Student: What is the target?

Tutor: It is a YD repeat-containing protein from Capnocytophaga, possibly just one domain of it. The site spans a sheet of strands, their connecting loops and a nearby helical stretch, mixing hydrophobic and charged side chains.

Student: Our starting point is a 70-residue minibinder, and these are the sequences.

Target: MKLIYLFLFIGSLAWGQNEKRQQVYQLQGNVKSLTITQSKLEKAAEALLFDPLDDDQFLLFDKKGRITELDTYFRGRQPKTIQKWTYDDKNHVSKEVLELVPEKLTQTTSYTYDDKLKKASATITSTGFPNKKSKMVISLGDNLLPSEILAYNFEGKLEGERVLKHSKNGFLAQSLFYDDKNKLVHSISYEYDDKNRFTKIDNRVNRTYELHFSTKYLYEKGLFPTKYIVTSGKEPSQTFTLKYKLDSKGNWIEKTYFLDGEAAATIEREITYY

Starting binder: MRKKSVKRVYITDEDDKTFKVKVYDNGKVEIFIKEDGKWKQLDPDDEDNKDEIKEAIEVAKIFLRNSQFF

Folding the sequences together gives this model.
């Protein structure tokens, strides 16, 4: 029995980072496309807690550096999701289309904005429920970035709330998700250095049982982290060292994680430019 | 050749006990509890552990679903 579910909050999670997505992936230059492949796993790779930025994926960017497509994959590069964004004249996301590929299910989110009231709204439809519309009510904060999202199902019942905070430079700094009973269920926090590179990501699930997953990124003279420190619950932290091969524009195209001096995983990127 | 992709998450219950949940790319889940410094695999069909296993799996799913969004 397959569980079909809608990603009603997917647009809300990605929206604050869409025009900064190249910086999130630490890309230099005018990138057109990015393909990420986990090309080598050693037997020690099971000890890795993977960074989602290292998952098999494909990204497209427009000439203004904004993400227009994200493809995700199951193992063996079988398609899992295809997500596309459209932007209006004011650099807002106007439309988001998410396809769950094996399920043949497509969700479309359309946004409208009132910049004077610092409000936006969204209508969500899906091919799985063709005559039913879900809605989001969005409050905008500094720089017209979303600060609060209320999500309603097609019957008008509140399903959840997301509270968002951004750094002074407009990078997502915190996302808090509350369920329909106003209980905090999930939080994620992001810390950045003065070059707007991640230094810490802190992820928590808050239910009867709890999850805490934290990553830290340490930098030396180069642009990319040289250490990656993972803490998960009460287990001892794991420290990886990272080594890179770069392309002619200074972007890494091969990243190798080392644990205790042994190669544990290799990530490859294929990058095209405008 | 094909290799299974697995993600491991560690979850704490109300009594500060630690569970390990392995989630495979095919959707298979394996769950373990830490007892006396060792991992013991739990049977998801065991009625004695059914509610604890369900909660641990739900926590893991929430984390994995939300960790994909930047």
């Amino acid at each position: 029995m397959k569980l079909i579910y809608l990603f009603l909050f997917i647009g809300s999670l990605a929206w604050g980072q869409n025009e900064k997505r190249q910086q999130v992936y630490q890309l230099q230059g005018n990138v057109k496309s990015l393909t990420i492949t986990q090309s080598k796993l050693e037997k020690a790779a099971e000890a890795l807690l993977f960074d989602p930025l290292d998952d098999d994926q494909f990204l497209l960017f427009d000439k203004k550096g904004r993400i227009t497509e994200l493809d995700t994959y199951f193992r063996g590069r079988q398609p899992k999701t295809i997500q596309k964004w459209t932007y209006d004249d004011k650099n807002h996301v106007s439309k988001e289309v998410l396809e769950l590929v094996p399920e043949k299910l497509t969700q479309t989110t359309s946004y409208t904005y009132d910049d004077k009231l610092k409000k936006a709204s969204a209508t969500i439809t899906s091919t799985g429920f063709p005559n039913k519309k879900s809605k989001m009510v969005i409050s905008l904060g500094d720089n017209l970035l979303p600060s609060e999202i209320l999500a309603y199902n097609f019957e008008g019942k509140l399903e959840g709330e997301r509270v968002l905070k951004h750094s002074k430079n407009g990078f997502l700094a915190q996302s808090l998700f509350y369920d329909d009973k106003n209980k905090l269920v999930h939080s994620i926090s992001y810390e950045y250095d003065d070059k707007n590179r991640f230094t810490k990501i802190d992820n928590r699930v808050n239910r009867t049982y709890e999850l805490h997953f934290s990553t830290k990124y340490l930098y030396e003279k180069g642009l990319f982290p040289t250490k990656y420190i993972v803490t998960s619950g009460k287990e001892p932290s794991q420290t990886f060292t990272l080594k890179y091969k770069l392309d002619s524009k200074g972007n890494w195209i091969e990243k190798t994680y080392f644990l205790d001096g042994e190669a544990a995983a290799t990530i490859e990127r294929e990058i095209t430019y405008y | 050749m094909r290799k299974k992709s697995v993600k491991r998450v560690y979850i704490t219950d109300e009594d500060d006990k630690t569970f390990k949940v392995k989630v495979y790319d095919n959707g298979k889940v394996e769950i373990f509890i830490k007892e006396d410094g060792k991992w013991k695999q739990l049977d998801p069909d065991d009625e004695d552990n059914k509610d604890e296993i369900k909660e641990a799996i739900e926590v893991a799913k929430i984390f994995l679903r939300n960790s994909q969004f930047f």

Tutor: All the structures here, and whether each swap helps or harms binding, come from computation, with no measurement to confirm them.

Student: What does I11N, in the binder's first strand, do?

Tutor: Predicted binding is greatly reduced. I11 lies against the target's Y209 and L211, while the asparagine variant has no reliable placement. Losing hydrophobic contact may unsettle this starting arrangement, but there are no new contacts to check that against. We keep the starting design.

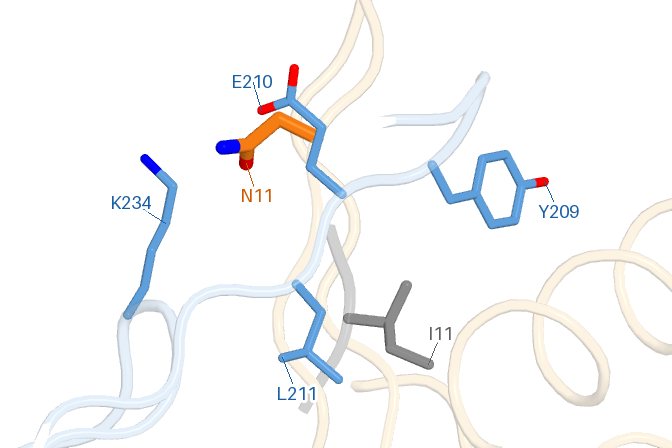
I11N overlaid on the earlier pose near target Y209, E210, L211 and K234, with the old side chain gray, the new one orange and target residues blue. Each close-up shows one of several predicted models, with close polar atoms joined by dashes; the description keeps to bonds found in a majority of the models.

Student: What about K34A with F70A?

Tutor: The modelled interaction gets weaker. K34, in the binder's third strand, loses its salt bridge to target E235. F70, at the binder's tip, nestles among target V24, P52, L53, F198 and I201, whereas alanine only grazes a different patch. New contacts from binder F63, S67 and F69 apparently fail to compensate. Either swap could be responsible, and neither stays.

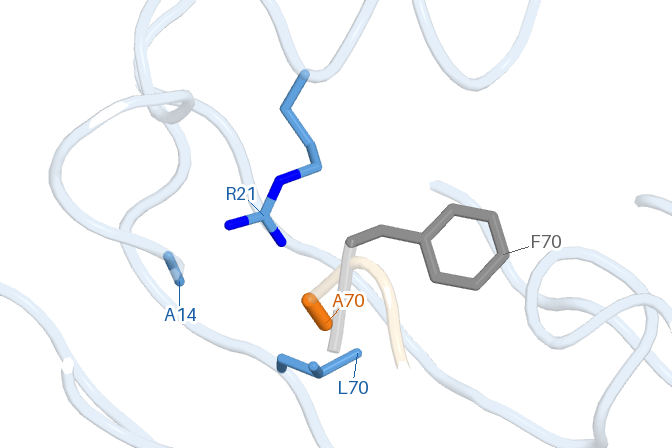
F70A near target A14, R21 and L70, with the old binder overlaid on the new pose.

Student: And K22Q, in the second strand?

Tutor: Predicted binding is essentially unchanged. Neither lysine nor glutamine holds a steady contact with the target, which may explain the indifference. Binder residues 5 to 7 gain hydrogen bonds to target E46 and L49 without evident benefit, so the starting design remains the best so far.

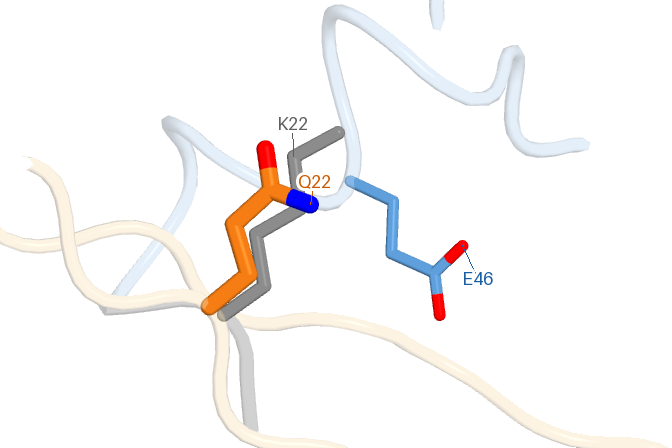
K22Q with target E46.

Student: Suppose a round combines W39R and E55R.

Tutor: The modelled interaction becomes much weaker. W39, in the binder's fourth strand, only brushes target E235. E55, on the binder's helix, makes a salt bridge with target R207 and hydrogen bonds to the backbone of T208 and Y209. The variant cannot be placed with confidence. Putting a positive charge beside R207 is a plausible cause, though losing the tryptophan could also matter. Both swaps are dropped.

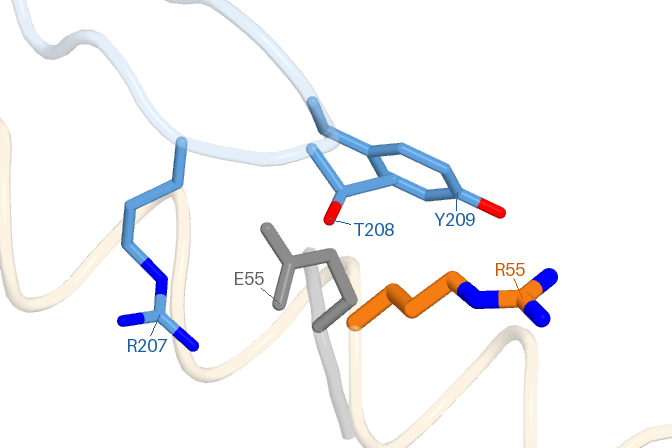
E55R overlaid on the earlier pose beside target R207, T208 and Y209.

Student: How do Y10F and D13S fare together in the first strand?

Tutor: They improve predicted binding. Y10 rests on target S232 and E235, while phenylalanine lightly touches L211 and S232. D13 rests on target Y209, while serine just skims T208 and Y209. Binder F69 also loses target L13. These lighter contacts don't explain the gain. Shedding a hydroxyl or a charge might suit this partly hydrophobic surface, but neither swap can be credited alone. This becomes the best design so far.

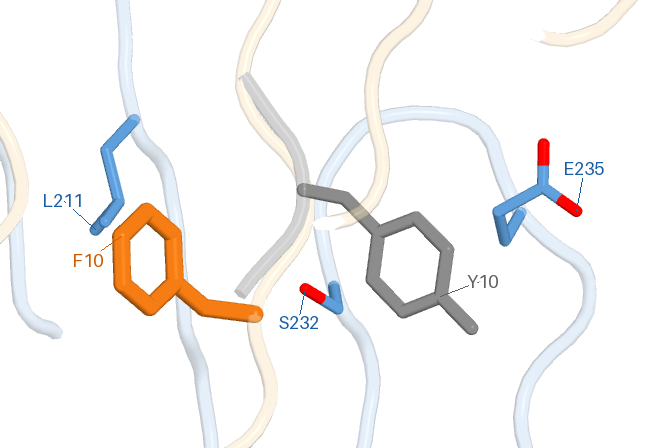
Y10F with target L211, S232 and E235.

Student: What happens with T12N on that design?

Tutor: Predicted binding is reduced. Threonine, in the same strand, makes only faint contact with target Y209 and E210. With asparagine there is a backbone-to-backbone hydrogen bond to E210 and contact with K234, so the contacts don't account for the loss. Perhaps the strand prefers threonine's branched shape. T12 stays.

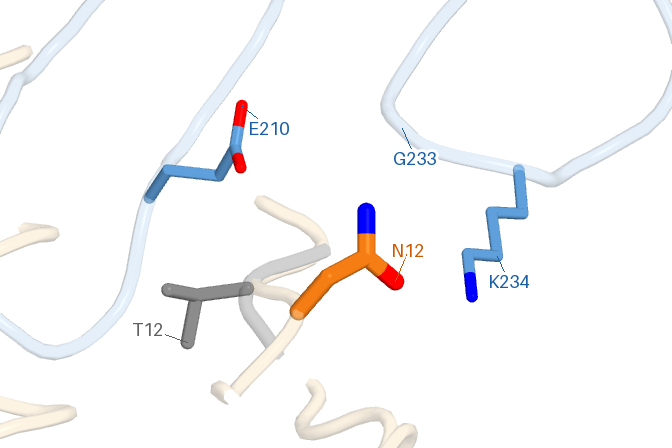
T12N near target E210, G233 and K234, with the old binder overlaid on the new pose.

Student: What comes of V6K plus R8M?

Tutor: This pair makes the modelled interaction far weaker. V6, in the binder's opening loop, touches target E46, and lysine adds a salt bridge to it. R8, in the first strand, has no stable partner in this design, while methionine reaches target A47. Those apparent gains leave the drop unexplained, and both swaps are discarded.

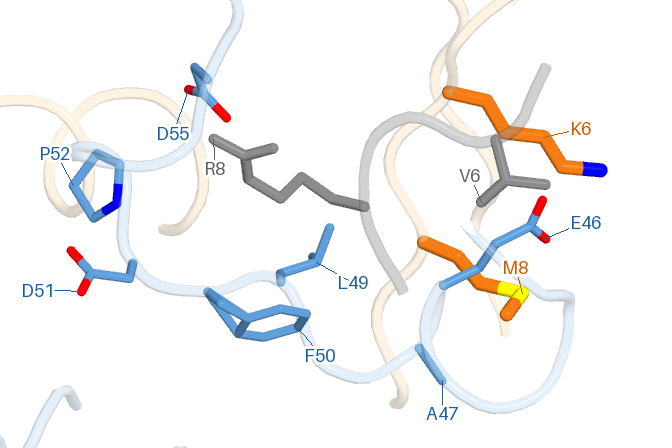
V6K and R8M with target E46, A47, L49, F50, D51, P52 and D55.

Student: What does E55S do by itself?

Tutor: It reduces predicted binding. Serine still touches target T208 and Y209, but the hydrogen bonds to their backbone and the salt bridge to R207 are gone. Binder E58 picks up a bridge to R207, apparently an incomplete substitute. I infer that glutamate's reach and negative charge suit this loop, which also fits the round with arginine. E55 is retained.

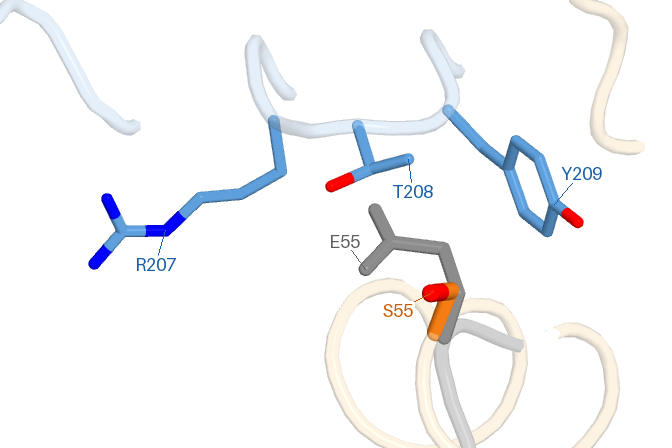
E55S beside target R207, T208 and Y209.

Student: How about I11N together with D25E?

Tutor: The modelled interaction gets stronger. In the best design so far, I11 only brushes target E210 and L211, while asparagine settles against S232 and hydrogen bonds to it. In a binder loop, D25 touches target F74 and bonds to the backbone of R75, whereas the longer glutamate leans on R75. Binder R8 and V9 gain contact with target L49 and E46, respectively, though binder K7 comes close to the like-charged target K80.

Student: How does that square with the first round?

Tutor: The surroundings differ, since Y10F and D13S are now present and D25E comes along. Isoleucine may have had less to lose here, leaving asparagine free to find a polar partner. We cannot divide the credit, and both swaps carry forward.

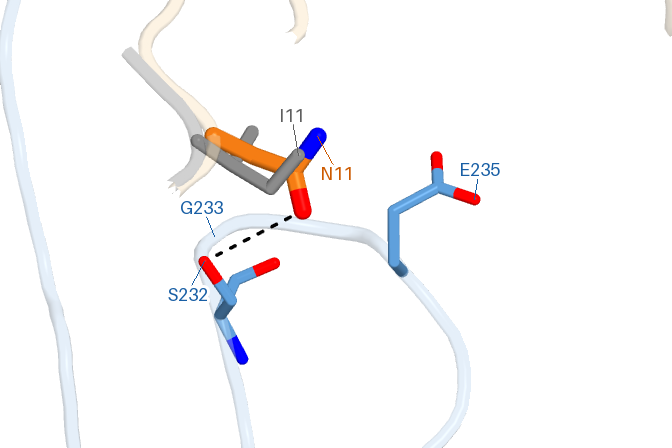
I11N with target S232, G233 and E235.

Student: What is the effect of V6P?

Tutor: Predicted binding is improved. Valine makes only glancing contact with target E46 and R75. Proline sits against E46 and L49, and its backbone hydrogen bonds to R75. Binder S5 and E25 also gain hydrogen bonds with R75, binder F70 gains target P52, and K7 is no longer close to target K80. The rigid ring may hold the loop in a suitable shape, which valine or lysine would do less well. This is now the best design so far.

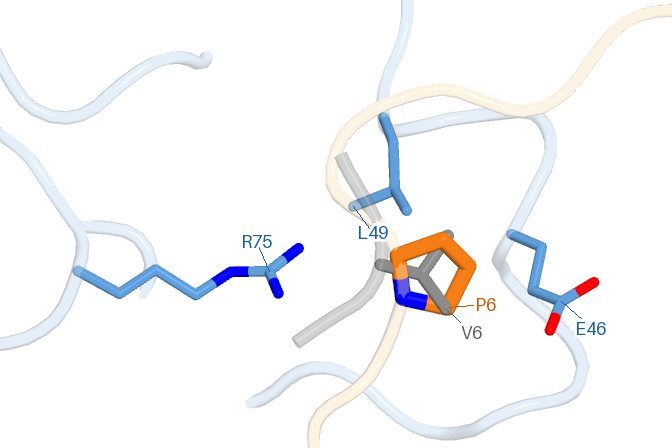
V6P with target E46, L49 and R75.

Student: And if K7V is paired with F19W?

Tutor: Predicted binding falls sharply. K7, in the binder's first strand, forms a salt bridge with target D55, while valine merely grazes R75. In the second strand, tryptophan contacts target Y209 just as phenylalanine does. The lost bridge is the visible suspect, but the bulkier ring could contribute. Neither swap is kept.

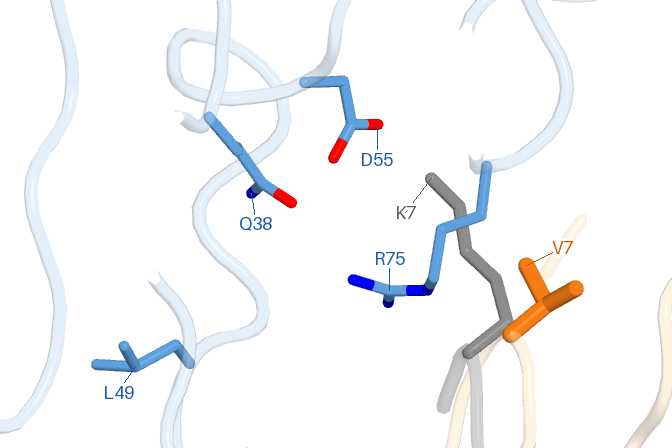
K7V with target Q38, L49, D55 and R75.

Student: What does F70I do at the tip?

Tutor: It leaves predicted binding about the same. Phenylalanine now touches target P52, L53, Y190, F198 and I201, and isoleucine keeps L53, Y190 and F198. Binder V9 and K34 lose contact with target E46 and E235, respectively. An aromatic ring seems dispensable here, though the design keeps F70.

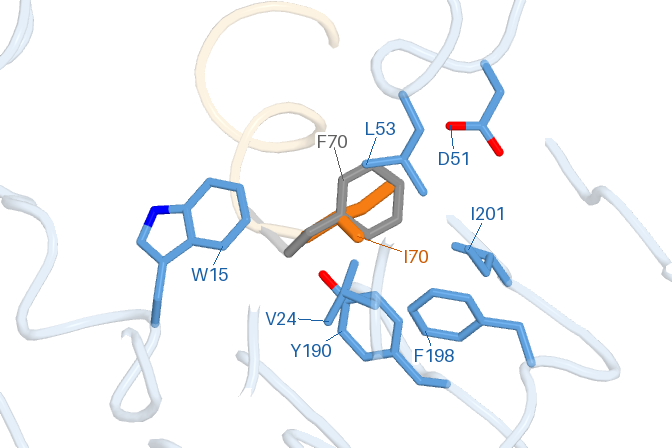
F70I with target W15, V24, D51, L53, Y190, F198 and I201.

Student: And F70L?

Tutor: The modelled interaction shows no real change. Of phenylalanine's target partners, leucine retains only Y190. Elsewhere, binder V9 trades target E46 for A47, while binder D15 and R65 reach target K234 and L3. These may compensate, or the tip's exact fit may matter little. F70 stays.

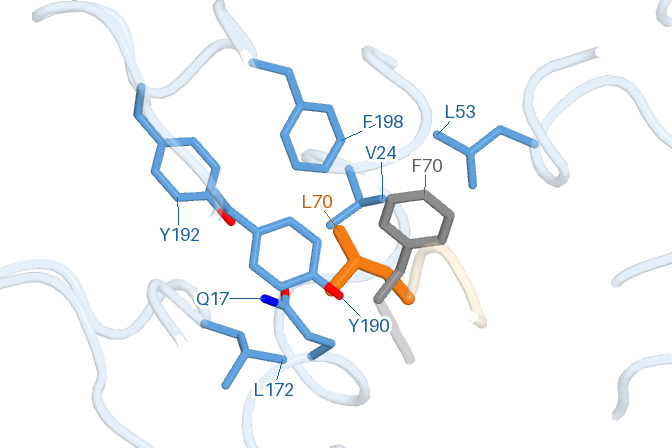
F70L with target Q17, V24, L53, L172, Y190, Y192 and F198.

Student: What about K7Q with E55R?

Tutor: Predicted binding is greatly reduced. Glutamine gives up the bridge to target D55 and only skims L49, Y73 and R75. Arginine keeps contact with target Y209 but loses the R207 bridge and the backbone hydrogen bonds. Binder S5 and R8 also lose contacts, and new ones at N11, T12 and E52 seem insufficient. Both charge pairs vanish together, so their shares are unknown. Neither swap carries forward.

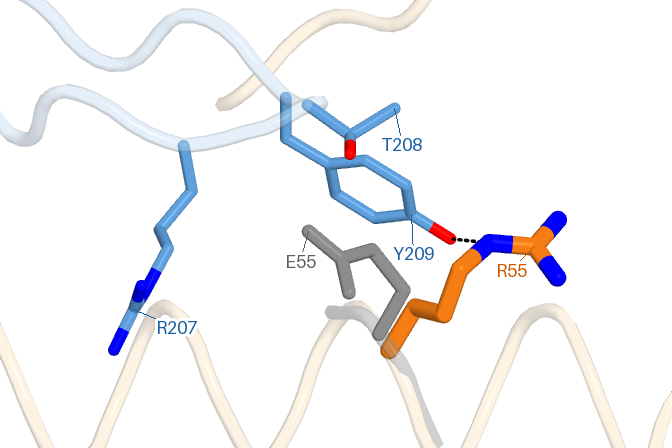
E55R with target R207, T208 and Y209.

Student: Which design is best overall?

Tutor: The one carrying V6P, Y10F, I11N, D13S and D25E. Its predicted binding is greatly improved over the start, and its interface is modelled with confidence.

Final binder: MRKKSPKRVFNTSEDDKTFKVKVYENGKVEIFIKEDGKWKQLDPDDEDNKDEIKEAIEVAKIFLRNSQFF

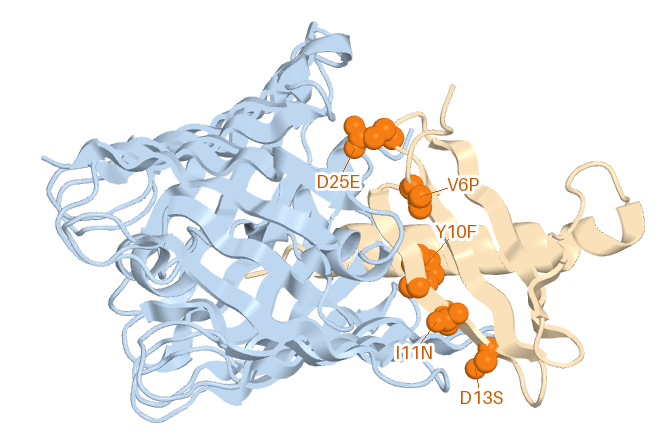
The final complex, with the target pale blue, the binder pale orange and side chains that differ from the start as orange spheres.

Student: So what does this target want from a binder?

Tutor: The predictions favor glutamate at binder position 55, facing target R207 and the neighboring loop backbone, and proline at 6, beside target E46, L49 and R75. They also point to lysine at 7 for target D55, although its replacements only appear in pairs.

Along the first strand, they favor threonine at 12, with F10 and S13 as a pair. N11, bonding to target S232, helps in the company of those swaps and E25. Binder V59, I62 and F63 cover the target's sheet around V185, V205, L211 and F213, so hydrophobic side chains look suitable there, though they are never varied. Position 70 accepts phenylalanine, isoleucine or leucine.

The predictions argue against shortening or reversing the charge of E55, against T12N, and against the pairs V6K with R8M and K34A with F70A. They also warn against assuming that extra contacts help, or that a swap behaves alike in every design.